# Fitting a minibinder to a phasin's helical surface

How can a small protein grip a long, mostly oily surface dotted with polar groups? That is the problem posed by this largely helical site on a bacterial phasin domain-containing protein.

Target sequence: MEIQQITKQMIGFRRMMFNNTCNAFNVIQDNSTSMMNGFLKQFPWITEDARKPLNDSMTFFKHTGNNYQKIVDEGYNYLEKMTDTK

Starting 90-residue minibinder: SKAKEILKEALKELREQKEEALRALGFDDDEVDEQMKFIDKIIDAYAKIIDSIPDNEESIEIILKFLDELEFNLNAYVLSAAIEKKKKKQ

In silico complex, binder last:
Amino acid sequence: MEIQQITKQMIGFRRMMFNNTCNAFNVIQDNSTSMMNGFLKQFPWITEDARKPLNDSMTFFKHTGNNYQKIVDEGYNYLEKMTDTK
Amino acid sequence: SKAKEILKEALKELREQKEEALRALGFDDDEVDEQMKFIDKIIDAYAKIIDSIPDNEESIEIILKFLDELEFNLNAYVLSAAIEKKKKKQ
Repeated sequence: MEIQQITKQMIGFRRMMFNNTCNAFNVIQDNSTSMMNGFLKQFPWITEDARKPLNDSMTFFKHTGNNYQKIVDEGYNYLEKMTDTK
Repeated sequence: SKAKEILKEALKELREQKEEALRALGFDDDEVDEQMKFIDKIIDAYAKIIDSIPDNEESIEIILKFLDELEFNLNAYVLSAAIEKKKKKQ
């Protein structure tokens, strides 16, 4: 097996592992959001001036993580292009 | 309580570390101030929650787990903001 073929297979494997890790983290974030909201229900005296920034940040952090995944995936596109072109 | 004071100290350190990270990534004072408006809202929300929860081990441990996740998310946010800043300089 040539070095180019081995390199291409390794890039694809790492790309798949990265995307699987990102998908797992998205599930963890969704579970954390649910857990925080359930936890805060026990303290109804905590007002909107704490609840809203937390909920907004959880949504924004999920979007930030998705954007990061997109940037890294673009890096993998570039690497795969390099292994296809001579 | 001592546990709550430890949590508030962790929040203070988290704030300082992210502010310092923004400066290390090339943000000037005005840019850091703008980014810290968002971060400080979250920090203030956590401080209010810490003041309001019962001082028992279960509640403290739940908040600790959320602070660990907050640290990770703020690192991703700061890096994403730095990348976006670099793209706008084009």

All structures and binding effects here are predicted by computer, not measured in a laboratory. Each round edits the working design, the best so far, and is compared with it. Edited residues are the binder's; the residues they touch are the target's.

## Round 1: serine 52 to leucine, isoleucine 62 to methionine, tyrosine 77 to phenylalanine

Ser52 touches target Ile46 and makes a backbone hydrogen bond to Trp45; Ile62 meets Phe39, and Tyr77 meets Phe60. What does a less polar trio do?

Prediction: Computed binding goes up, and all three edits stay. The old contacts persist, while Leu52 also rests against Trp45 and Met62 reaches Met35. Together they probably bury more oily surface.

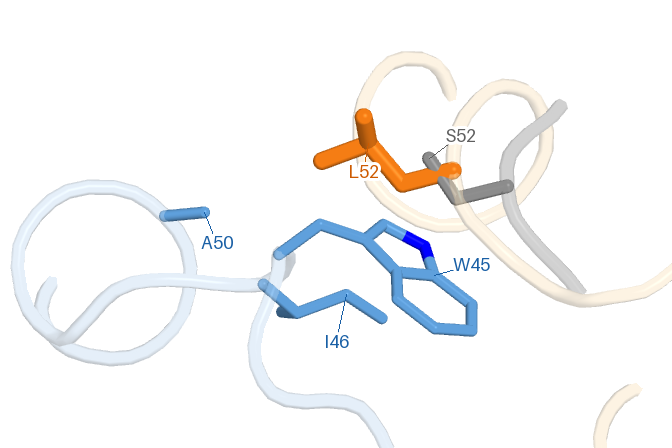
Serine 52 (gray) to leucine (orange), with target Trp45, Ile46 and Ala50 (blue). Dashes in these pictures mark polar contacts in a single prediction; the text counts only contacts that most of the models share.

## Round 2: leucine 79 to aspartate, isoleucine 83 to leucine

Leu79 has no steady partner, and Ile83 touches target Tyr68. What follows from adding a charge and moving a branch?

Prediction: The variant ranks better and becomes the working design. Leu83 spans Tyr68 and Ile71, Asp79 grazes Tyr68, and binder Ser80 also meets that ring. Fuller coverage of this patch may explain the gain.

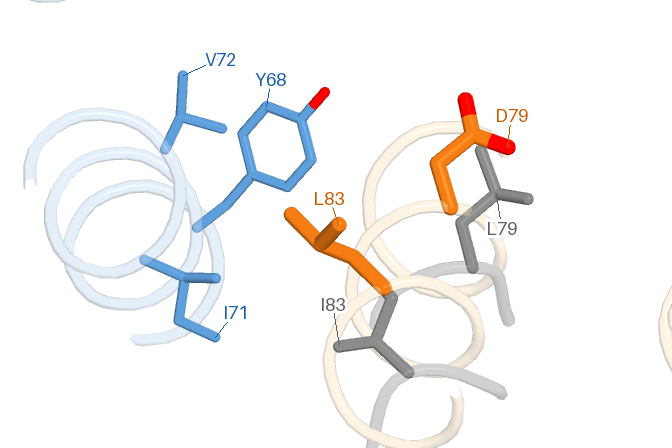
Leucine 79 to aspartate and isoleucine 83 to leucine, near target Tyr68 and Ile71.

## Round 3: serine 59 to aspartate, leucine 74 to valine

Ser59 lies against target Phe39, and Leu74 against Phe61. How do these rings take to an acid and a shorter side chain?

Prediction: Computed binding goes down sharply, and the edits are dropped. No reliable bound arrangement emerges. Charge beside one ring or lost reach toward the other could be responsible.

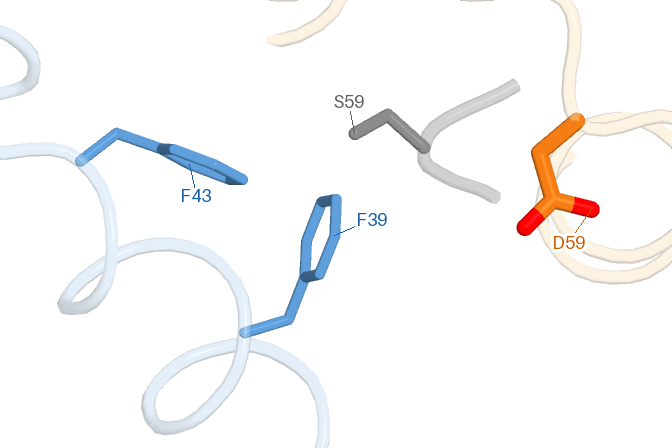
Serine 59 to aspartate, overlaid on the earlier pose near target Phe39 and Phe43.

## Round 4: lysine 48 to arginine, alanine 76 to isoleucine

Neither Lys48 nor Ala76 touches the target consistently. Do larger side chains matter here?

Prediction: The pair ranks better and is kept. Arg48 forms a salt bridge with target Asp49 and touches Ala50, while Ile76 brushes Thr64, Gly65 and Tyr68. Either extension of the interface may help.

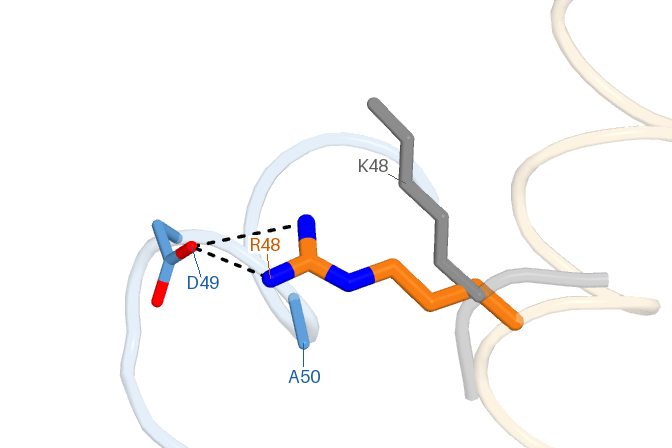
Lysine 48 to arginine, beside target Asp49 and Ala50.

## Round 5: leucine 70 to valine, leucine 83 to proline

Leu70 contacts target Phe61; Leu83 covers Tyr68 and Ile71. What happens when both helical leucines change?

Prediction: The variant ranks far worse and is discarded, with no dependable placement on the target. Proline lacks the backbone hydrogen that helices use and may distort this one; valine may fall short of Phe61.

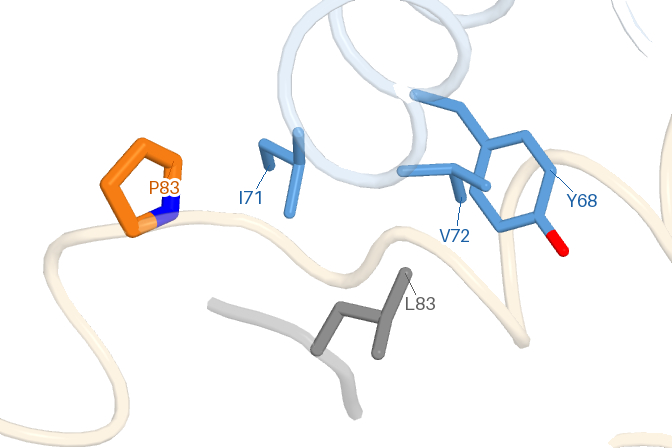
Leucine 83 to proline, overlaid on the earlier pose near target Tyr68 and Ile71.

## Round 6: isoleucine 63 to leucine, leucine 83 to phenylalanine

Ile63 only grazes target Phe39, while Leu83 meets Tyr68 and Ile71. How do an isomer and a ring compare?

Prediction: Computed binding goes down, so neither stays. Leu63 has no steady contact, and Phe83 keeps Ile71 but loses Tyr68. The rigid ring may fit this patch less well.

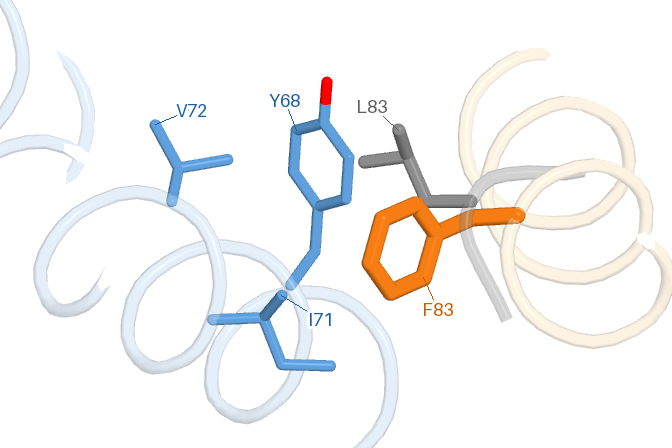
Leucine 83 to phenylalanine, with target Tyr68, Ile71 and Val72.

## Round 7: phenylalanine 72 to isoleucine, serine 80 to threonine

Phe72 rests on target Phe25, and Ser80 on Tyr68. What does branching near the backbone do?

Prediction: Computed binding goes up, and both edits carry forward. Ile72 retains Phe25, while Thr80 touches Thr64 as well as Tyr68, perhaps filling a gap with its extra methyl group. Neither edit's share is isolated.

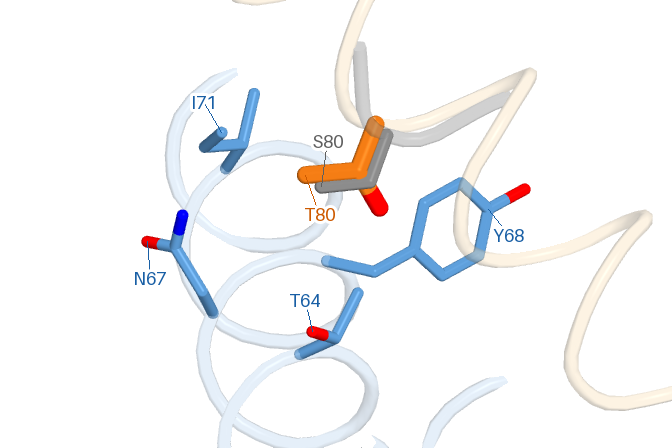
Serine 80 to threonine, near target Thr64 and Tyr68.

## Round 8: isoleucine 49 to leucine, glutamate 69 to asparagine

Ile49 sits among target Leu40, Ala50 and Leu54; Glu69 hydrogen-bonds to Ser32. Do their exact shape and charge matter?

Prediction: The ranking is about level, and the working design stands. Leu49 meets Met36 and Leu54, and Asn69 bonds to Gln29, apparently an even trade.

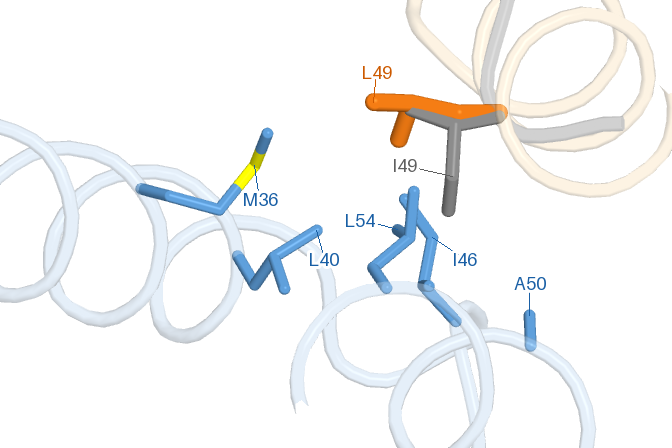
Isoleucine 49 to leucine, among target Met36, Leu40 and Leu54.

## Round 9: asparagine 73 to leucine, isoleucine 76 to lysine

Asn73 hydrogen-bonds to target Gln29 and touches Phe25 and Phe61; Ile76 now meets Phe25 and Tyr68. What if polar and oily character change places?

Prediction: The pair ranks worse and is dropped. Leu73 touches Met58 and Phe61, and Lys76 only Gly65. Losing the hydrogen bond and some aromatic contact probably contributes.

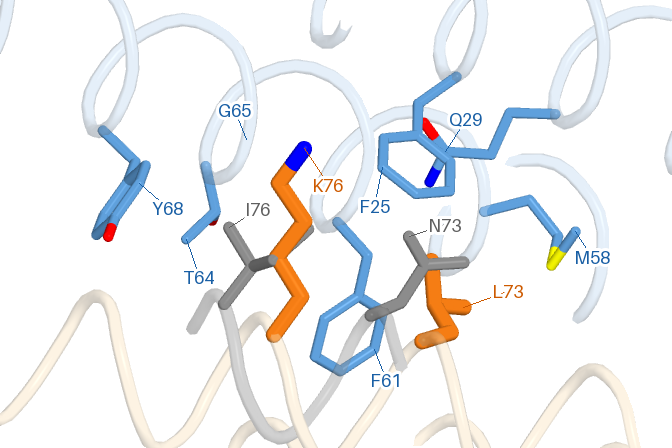
Asparagine 73 to leucine and isoleucine 76 to lysine, near target Phe25, Gln29 and Phe61.

## Round 10: isoleucine 42 to valine, isoleucine 49 to valine

Ile42 contacts target Ser57 and Phe61; Ile49 contacts Leu40, Ala50 and Leu54. Does trimming a carbon from each register?

Prediction: Computed binding hardly moves, and the edits are not kept. Both valines retain those partners except Ala50, which suggests some latitude in size.

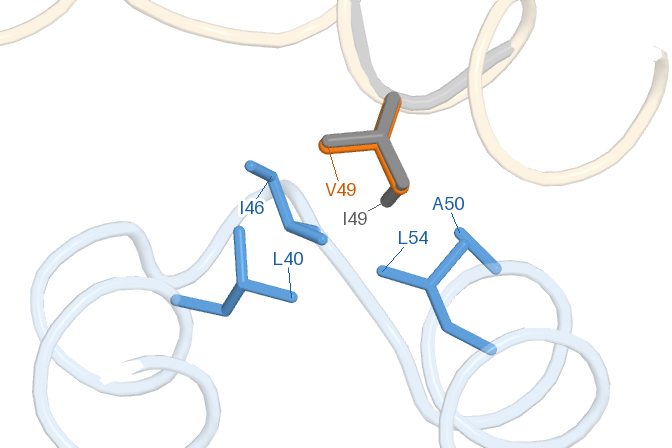
Isoleucine 49 to valine, among target Leu40, Ala50 and Leu54.

## Round 11: isoleucine 49 to leucine, leucine 67 to isoleucine

Ile49 touches target Leu40, Ala50 and Leu54, whereas Leu67 lacks a regular partner. What does exchanging isomers do?

Prediction: The variant ranks about the same and is set aside. Leu49 again meets Met36 and Leu54, seemingly an equivalent fit, and Ile67 gains no lasting contact.

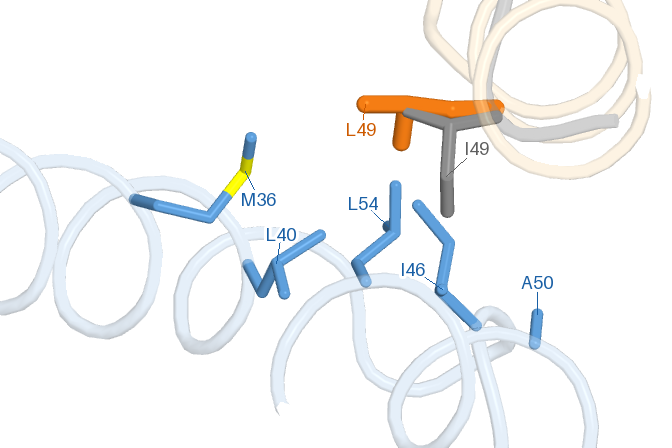
Isoleucine 49 to leucine, with target Met36, Ala50 and Leu54.

## Round 12: alanine 45 to valine, glutamate 84 to glycine

Ala45 lies against target Pro53 and Leu54, and Glu84 hydrogen-bonds to Asn67. What if one grows and the other shrinks?

Prediction: Computed binding goes down steeply, and both edits are rejected. The binder shifts, Val45 merely skims Pro53 and Leu54, and Gly84 has no steady partner. Valine may crowd a close fit, while glycine gives up the bond and may loosen its helix.

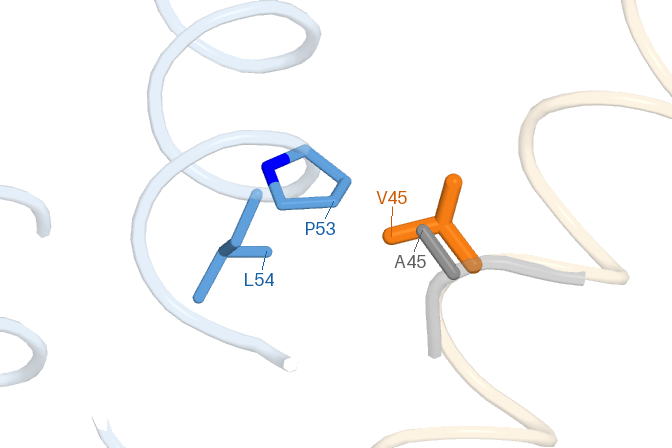
Alanine 45 to valine, beside target Pro53 and Leu54.

## Round 13: proline 54 to aspartate, glutamate 69 to leucine

Pro54, in a binder loop, touches target Phe43 and Trp45; Glu69 bonds to Ser32. What does relocating a negative charge do?

Prediction: The ranking is essentially unchanged, so neither edit is adopted. Asp54 keeps both aromatic partners, and Leu69 finds Phe25, possibly offsetting the lost bond.

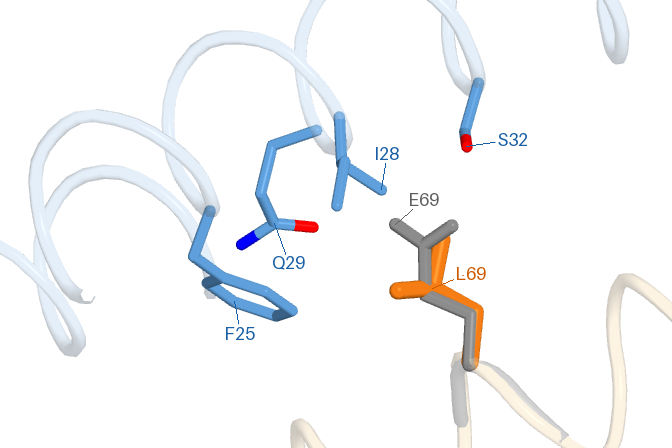
Glutamate 69 to leucine, near target Phe25 and Ser32.

## Round 14: isoleucine 49 to tyrosine, glutamate 69 to aspartate

Ile49 faces target Leu40, Ala50 and Leu54, while Glu69 reaches Ser32. How do a larger side chain and a shorter acid fare?

Prediction: They rank far worse and are discarded. No trustworthy complex emerges. Because position 69 has accepted other changes, crowding by tyrosine seems the likelier cause, though this is unproven.

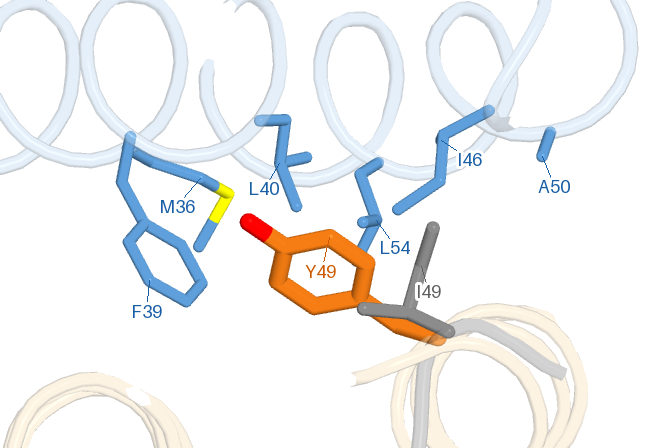
Isoleucine 49 to tyrosine, overlaid on the earlier pose near target Leu40 and Leu54.

## Round 15: arginine 48 to lysine, glutamate 69 to isoleucine

Arg48 touches target Asp49 and Ala50, and Glu69 bonds to Ser32. How much rests on these contacts?

Prediction: Computed binding holds roughly steady, and the working design remains. Lys48 loses regular contact, and Ile69 leans on Ser32 without bonding, so both original interactions appear dispensable.

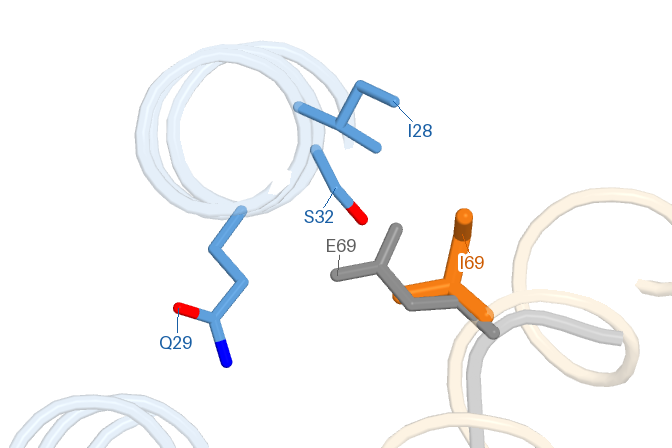
Glutamate 69 to isoleucine, with target Ile28, Gln29 and Ser32.

## Round 16: proline 54 to alanine, threonine 80 to serine

Pro54 meets target Phe43 and Trp45; Thr80 meets Thr64 and Tyr68. What comes of making both smaller?

Prediction: The variant ranks far worse and is dropped, lacking a convincing bound structure. The contacts do not explain so large a fall, since earlier variants tolerate Ser80 or Asp54.

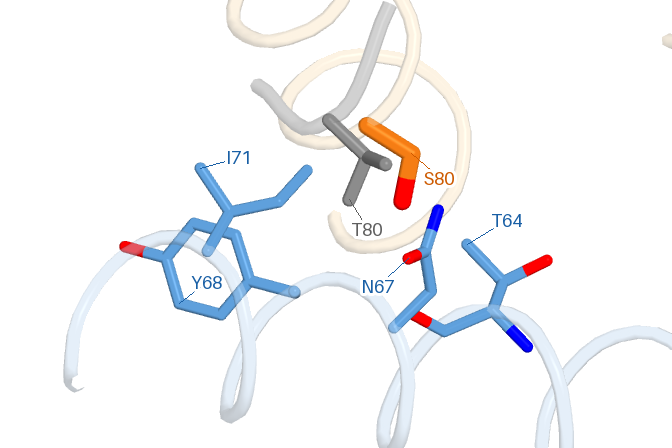
Threonine 80 to serine, overlaid on the earlier pose near target Thr64 and Tyr68.

## What this target wants

The best design combines the edits of rounds 1, 2, 4 and 7. It ranks far better than the start, and its interface is predicted with confidence.

Final sequence: SKAKEILKEALKELREQKEEALRALGFDDDEVDEQMKFIDKIIDAYARIIDLIPDNEESIEMILKFLDELEINLNIFVDTAALEKKKKKQ

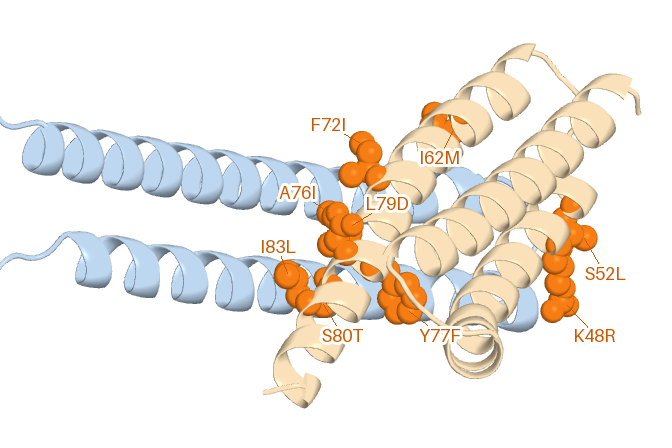
The final complex, with the target pale blue, the binder pale orange and changed side chains as orange spheres.

The predictions favor a broad, mostly nonpolar face across the binder's second and third helices. At one end, binder Leu52 and Met62 cover target Ile46 and Phe39. In the middle, binder Ile42, Leu70, Leu74 and Phe77 engage the patch formed by target Phe60 and Phe61. At the other end, binder Ile76, Thr80 and Leu83 surround target Tyr68.

They also favor a small residue at binder position 45, a medium aliphatic one at 49, and Asn73 as a hydrogen-bond partner for target Gln29. Binder position 69 accepts both polar and oily side chains.

Because the edits come in groups, the cautions are inferences. The predictions lean against extra bulk at binder position 45, rings at 49 or 83, charge at 59 or 76, shortening Leu70 or Leu74, trimming Pro54 and Thr80 together, and proline or glycine near the end of the third helix.